Q: The target is a DUF4649 domain-containing protein from Lactococcus.

Target sequence: MKITFKTLDGRTLNKEFIDANDFIRQQNLEIPAIDDSAKVVEVLIDEKSYDFTGNIADLYFKLNK

Starting binder: SLIEEALRLIEELAEAVKRGEVDEFERVFRKLRKRLMQLIVAIQKMGKDASELIKLFNQIEAYYNEQTYEGRIKVIEISRKLVALVERLLREN

The two are predicted to dock like this:
């Protein structure tokens, strides 16, 4: 799983996770892997585009169901 | 309970703002954020509509990121609203 996101200061970064469960686990930490307020630019799951619009918190709630 | 823990943390935020203790506010807010996220996930797993809870959560984060006294007051106010909405949703079937 690869997430491309835009920080509050406007930088575009990416982070890779083993899978969606790994992302959820790292966001559950007291200091999460990605700031919840960062805007999602692109999500790849198994190298395929996952259609999503919103911030990292929105993605977390969509995937944590 | 998660609700009791969230309410206790909100009161700790209110005390930190009253005393002007910004570092204490930020430390407590990190804990509160996790409890609010857990409450929202719990509502989602019950099959209930969490869309308004998520809107409130995003407002809380936006006000927190202002890093102002007024923003911190809004964080406390909206966190109380979010917990009250969770309580209402848990009573409804």
């Amino acid at each position: 799983m690869k997430i491309t996101f835009k920080t509050l200061d406007g930088r575009t970064l990416n982070k890779e996770f083993i899978d969606a469960n790994d992302f959820i686990r790292q966001q559950n930490l007291e200091i999460p892997a990605i700031d919840d307020s960062a805007k999602v630019v692109e999500v790849l799951i198994d190298e395929k585009s996952y259609d999503f619009t919103g911030n990292i918190a929105d993605l977390y709630f969509k995937l944590n169901k | 309970s998660l609700i009791e823990e969230a309410l206790r943390l909100i009161e700790e935020l209110a005390e930190a703002v009253k005393r002007g203790e910004v570092d204490e506010f930020e430390r407590v807010f990190r804990k509160l954020r996790k409890r609010l996220m857990q409450l929202i996930v719990a509502i989602q797993k019950m099959g209930k509509d969490a869309s308004e809870l998520i809107k409130l959560f995003n407002q809380i984060e936006a006000y927190y990121n202002e890093q102002t006294y007024e923003g911190r007051i809004k964080v406390i106010e909206i966190s109380r609203k979010l917990v009250a909405l969770v309580e209402r949703l848990l009573r409804e079937n």

All structures and binding outcomes here are computed rather than measured.

Should I prioritize I54→T when choosing which binders to make?

A: No, predicted binding falls. Binder I54, on helix 3, rests against target F61. Threonine is smaller and more polar, so it probably covers that ring poorly, though the design has no reliable pose to confirm this.

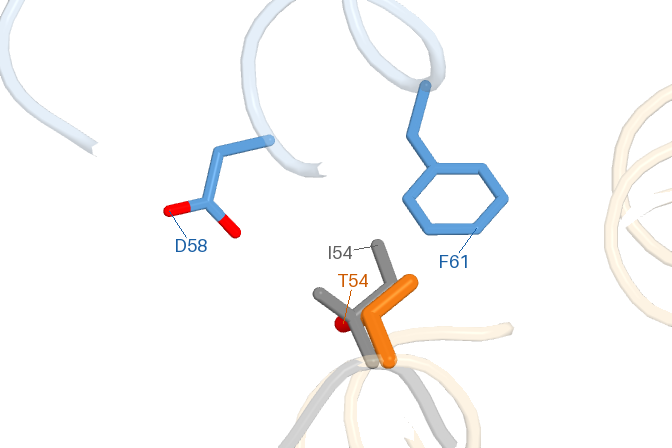
I54→T with target D58 and F61, showing the old side chain in gray, the new one in orange and target residues in blue. These views use one predicted model apiece and draw its polar contacts as dashes; the text counts only contacts that most of the models share.

Q: Does I54→M make this a weaker binder?

A: Yes, it is predicted to be weaker. Its placement is uncertain, but since methionine is also hydrophobic, isoleucine's branched shape may matter against target F61.

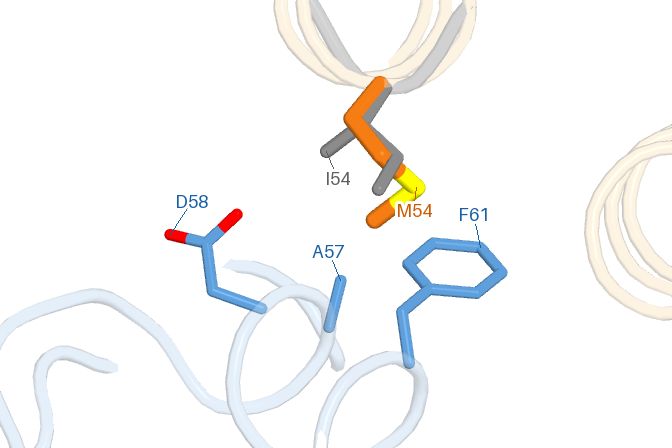
I54→M overlaid on the baseline pose, with target A57, D58 and F61.

Q: I'm tempted to drop N65→A. Would I miss a better binder?

A: No, modelled binding declines. Binder N65, on helix 3, touches target L8 and hydrogen-bonds to target S37. Alanine's side chain cannot make that bond, a plausible cause, although the new contacts are unresolved.

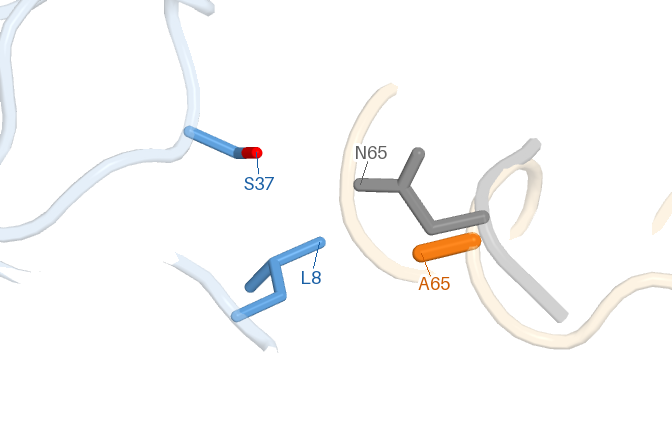
N65→A with target L8 and S37.

Q: Would you expect I54→F to help the binder engage?

A: No, I'd expect it to hinder engagement severely. No dependable pose emerges. A rigid ring may be too bulky for the space isoleucine fills beside target F61.

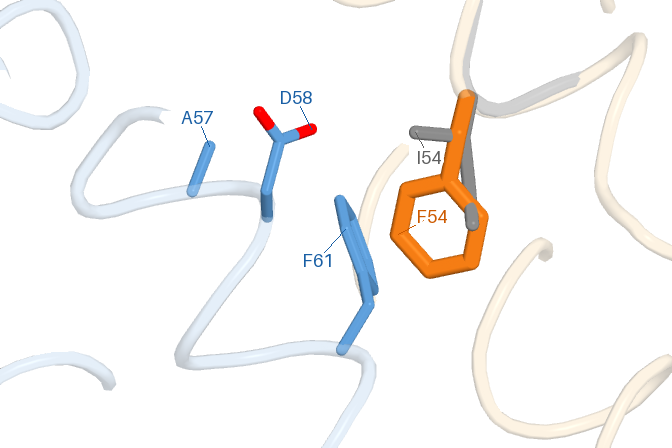
I54→F overlaid on the baseline pose, with target A57, D58 and F61.

Q: Were the binder to carry K34→E, how would it fare against the baseline?

A: Far worse, by prediction. Binder K34, on helix 2, only grazes target N28. The design cannot be placed with confidence, but glutamate might be repelled by nearby target E30.

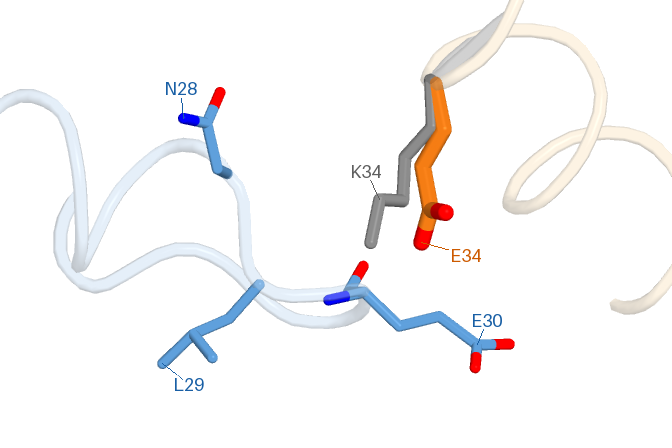
K34→E overlaid on the baseline pose, with target N28, L29 and E30.

Q: Should K34→V be a priority?

A: Yes, predicted binding rises sharply, and this becomes the baseline. Where lysine brushed target N28, valine packs against target E30. Binder R33 gains hydrogen bonds to the backbone of target Q27 and L29 and contact with target P32, while binder R30 loses its salt bridge to target E30. A compact, uncharged side chain seems to let helix 2 settle against this loop.

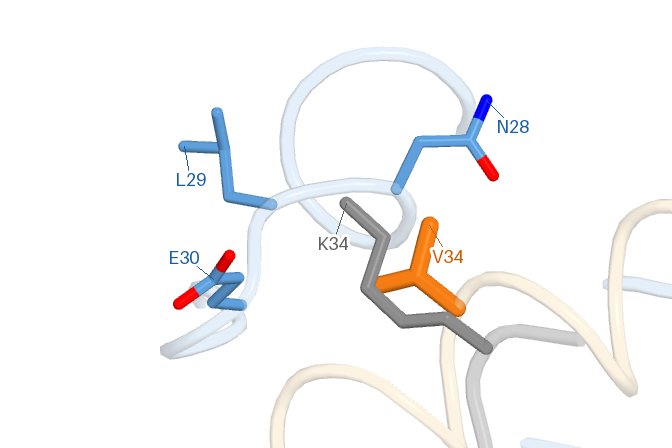
K34→V with target N28, L29 and E30.

Q: With V34 in place, does R30→L weaken the binder?

A: Yes, greatly, in the prediction. Binder R30, on helix 2, still lies against target E30, whereas the leucine design has no trustworthy pose. Positive charge may help near that acid even without a salt bridge.

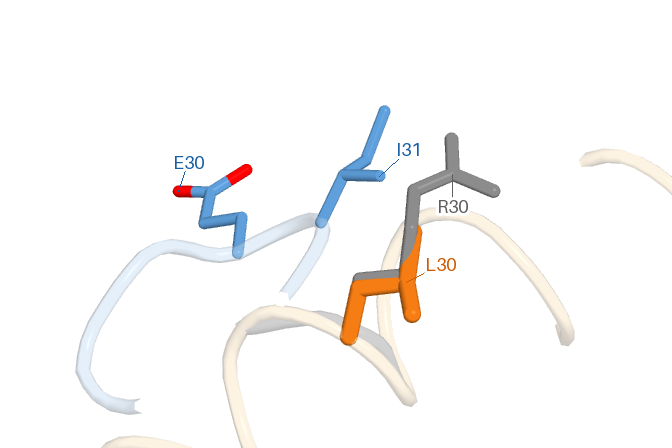
R30→L overlaid on the baseline pose, with target E30 and I31.

Q: Would leaving out F57→H cost me a better binder?

A: No, computed binding drops steeply. Binder F57, on helix 3, contacts target A57 and F61, and histidine keeps only the F61 contact. Its smaller, more polar ring probably suits this hydrophobic patch less well.

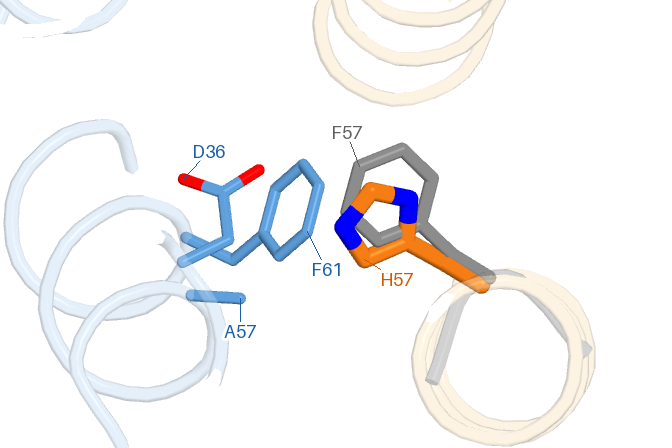
F57→H with target D36, A57 and F61.

Q: Do you expect E61→L to help?

A: Yes, it is expected to help, and it joins V34 in the baseline. Binder E61, on helix 3, presses a negative charge against target D36. Leucine keeps the contact and presumably relieves the repulsion. Binder R33 now packs against that aspartate too.

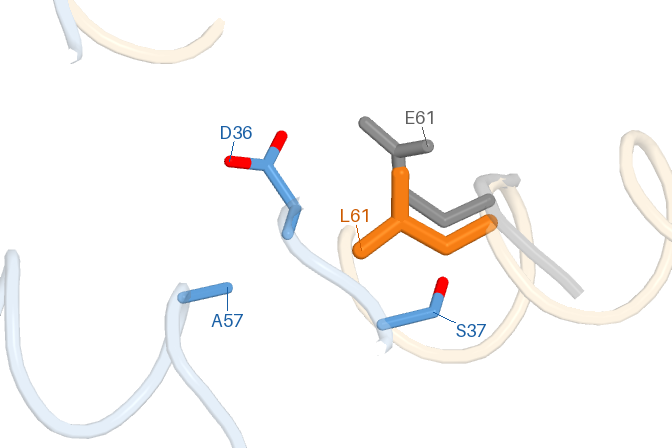
E61→L with target D36, S37 and A57.

Q: How would I40→R fare relative to the K34→V/E61→L baseline?

A: It is predicted to fare much worse. Like isoleucine, arginine at this helix 2 position touches target F61, but binder Q44 loses both its packing against F61 and its hydrogen bond to that residue's backbone. The long, charged side chain may be displacing its neighbour.

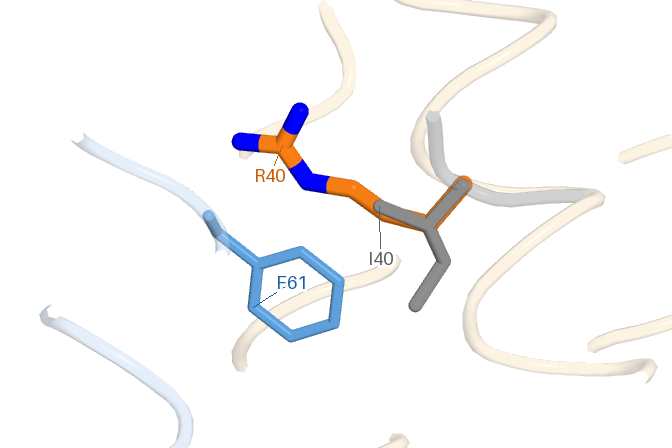
I40→R with target F61.

Q: Is there reason to prioritize K31→R?

A: Not particularly; predicted binding is about unchanged, so K31 stays. This helix 2 lysine forms a salt bridge with target E30, while arginine simply packs there. Keeping the positive charge may be enough.

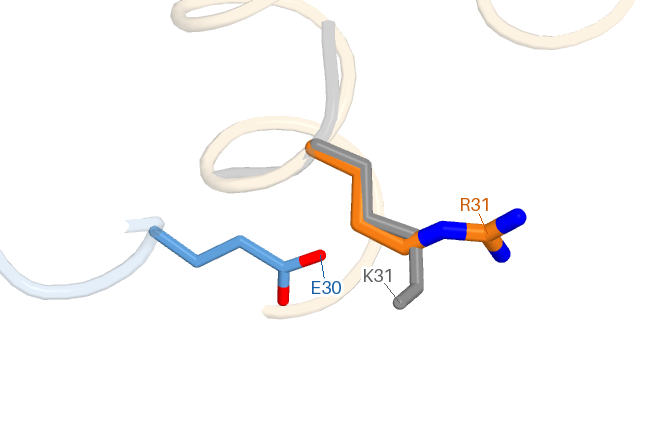
K31→R with target E30.

Q: Could you tell me whether R30→E gives a weaker binder?

A: It does, as modelled. The new glutamate still touches target E30, and binder V34 and M37 gain contacts with target N28 and Q27, respectively. Putting two acids together probably outweighs those gains, and as with leucine, arginine's charge is gone.

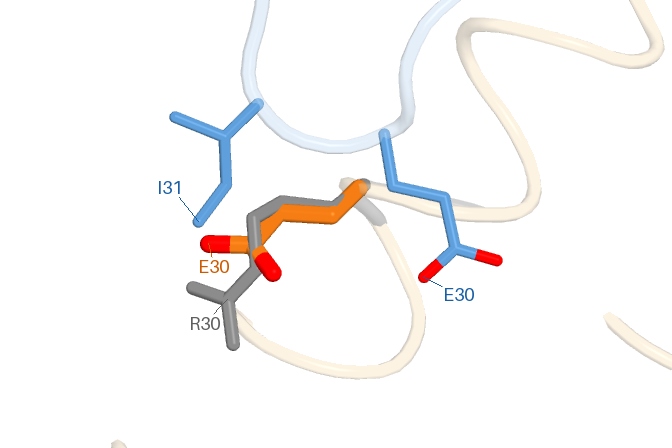
Binder R30→E with target E30 and I31.

Q: If I skip I40→M, am I passing up a better binder?

A: No, it is predicted to bind about equally, and I40 stays. Methionine preserves the contact with target F61, apparently serving as a similar nonpolar surface.

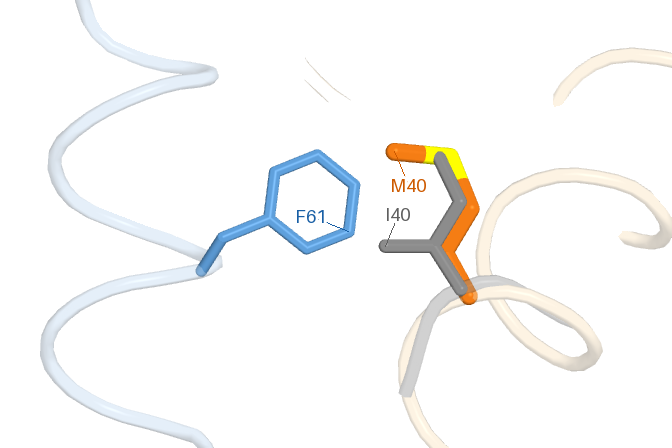
I40→M with target F61.

Q: Would Q44→M help engage the target?

A: No, computed engagement seems unaffected, so Q44 stays. On helix 2, glutamine touches target F61 and hydrogen-bonds to its backbone. Methionine gives up the bond but contacts both target F61 and K65, perhaps an even trade.

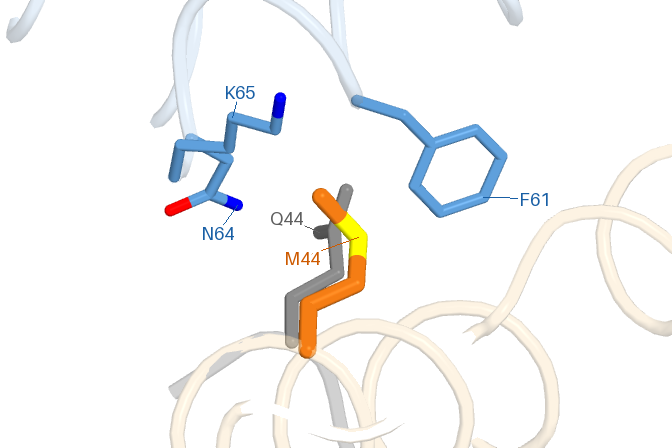
Q44→M with target F61, N64 and K65.

Q: How would a design carrying I40→Y compare with the baseline?

A: The prediction is far worse. Isoleucine's fit against target F61 gives way to an uncertain pose. Taken with arginine, this suggests that large side chains with polar ends are unwelcome here.

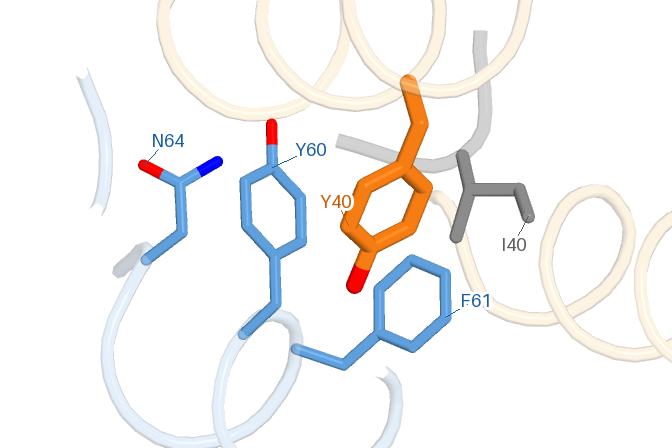
I40→Y overlaid on the baseline pose, with target Y60, F61 and N64.

Q: Should I move V41→A up my list?

A: There is no particular reason; modelled binding is similar, and V41 stays. This helix 2 valine contacts target Y60, F61 and N64, while alanine just skims N64. Binder M37 gains a contact with target Q27, which might compensate.

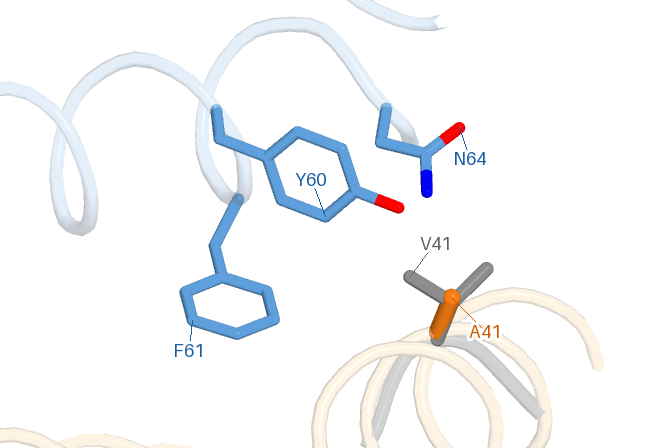
V41→A with target Y60, F61 and N64.

Q: Is the binder weaker with I40→P?

A: Not weaker, just about equivalent in the prediction, so the baseline stands. Proline still meets target F61, binder Q44 stops packing on that residue, and binder M37 reaches target Q27. Proline usually disrupts helices, and these contacts don't explain why it is tolerated.

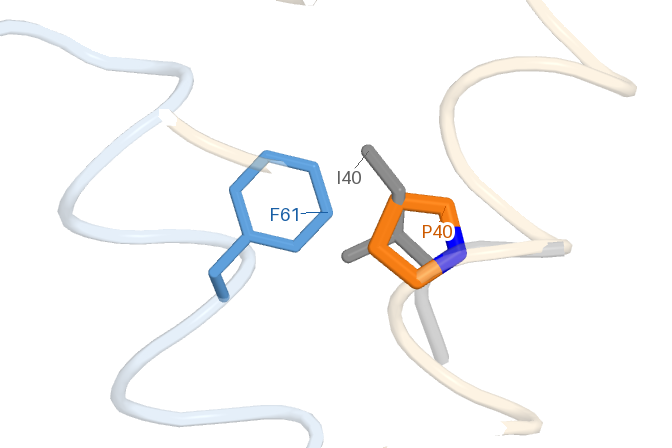
I40→P with target F61.

Q: Which design comes out best overall?

A: K34→V/E61→L, which has a confidently modelled interface and is predicted to bind far better than the starting binder.

Final sequence: SLIEEALRLIEELAEAVKRGEVDEFERVFRKLRVRLMQLIVAIQKMGKDASELIKLFNQILAYYNEQTYEGRIKVIEISRKLVALVERLLREN

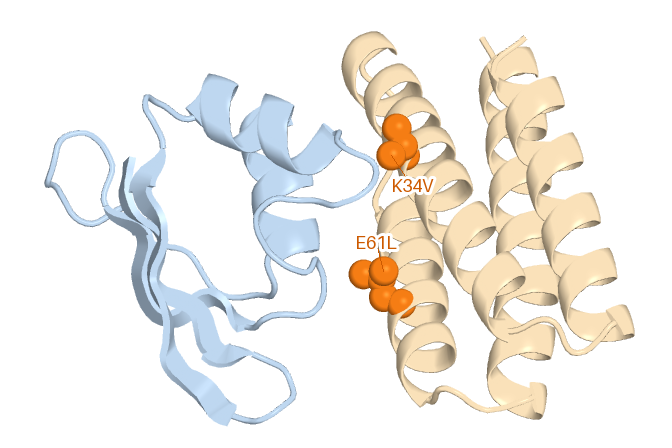
The whole final complex, with the target pale blue, the binder pale orange and the K34→V/E61→L side chains as orange spheres.

Q: What does this target want from a binder?

A: The predictions favor a well-fitted hydrophobic cluster around target F61, including binder M37, I40, I54 and F57. Isoleucine beats every alternative tried at 54, and phenylalanine far outdoes histidine at 57. Position 40 accepts methionine or proline, while 41 tolerates alanine and 44 methionine.

Along the target's acidic loops, they favor a compact valine at binder position 34, leucine at 61 and arginine at 30, with either lysine or arginine at 31. Binder R33 bonds to the loop backbone and forms a salt bridge with target D36, and binder N58 hydrogen-bonds to target N55 and D58, though neither is tested by a swap. Binder N65 appears worth keeping for its contacts with target L8 and S37.

They disfavor glutamate at binder positions 30, 34 and 61, near target E30 and D36, as well as leucine at 30 and arginine or tyrosine at 40.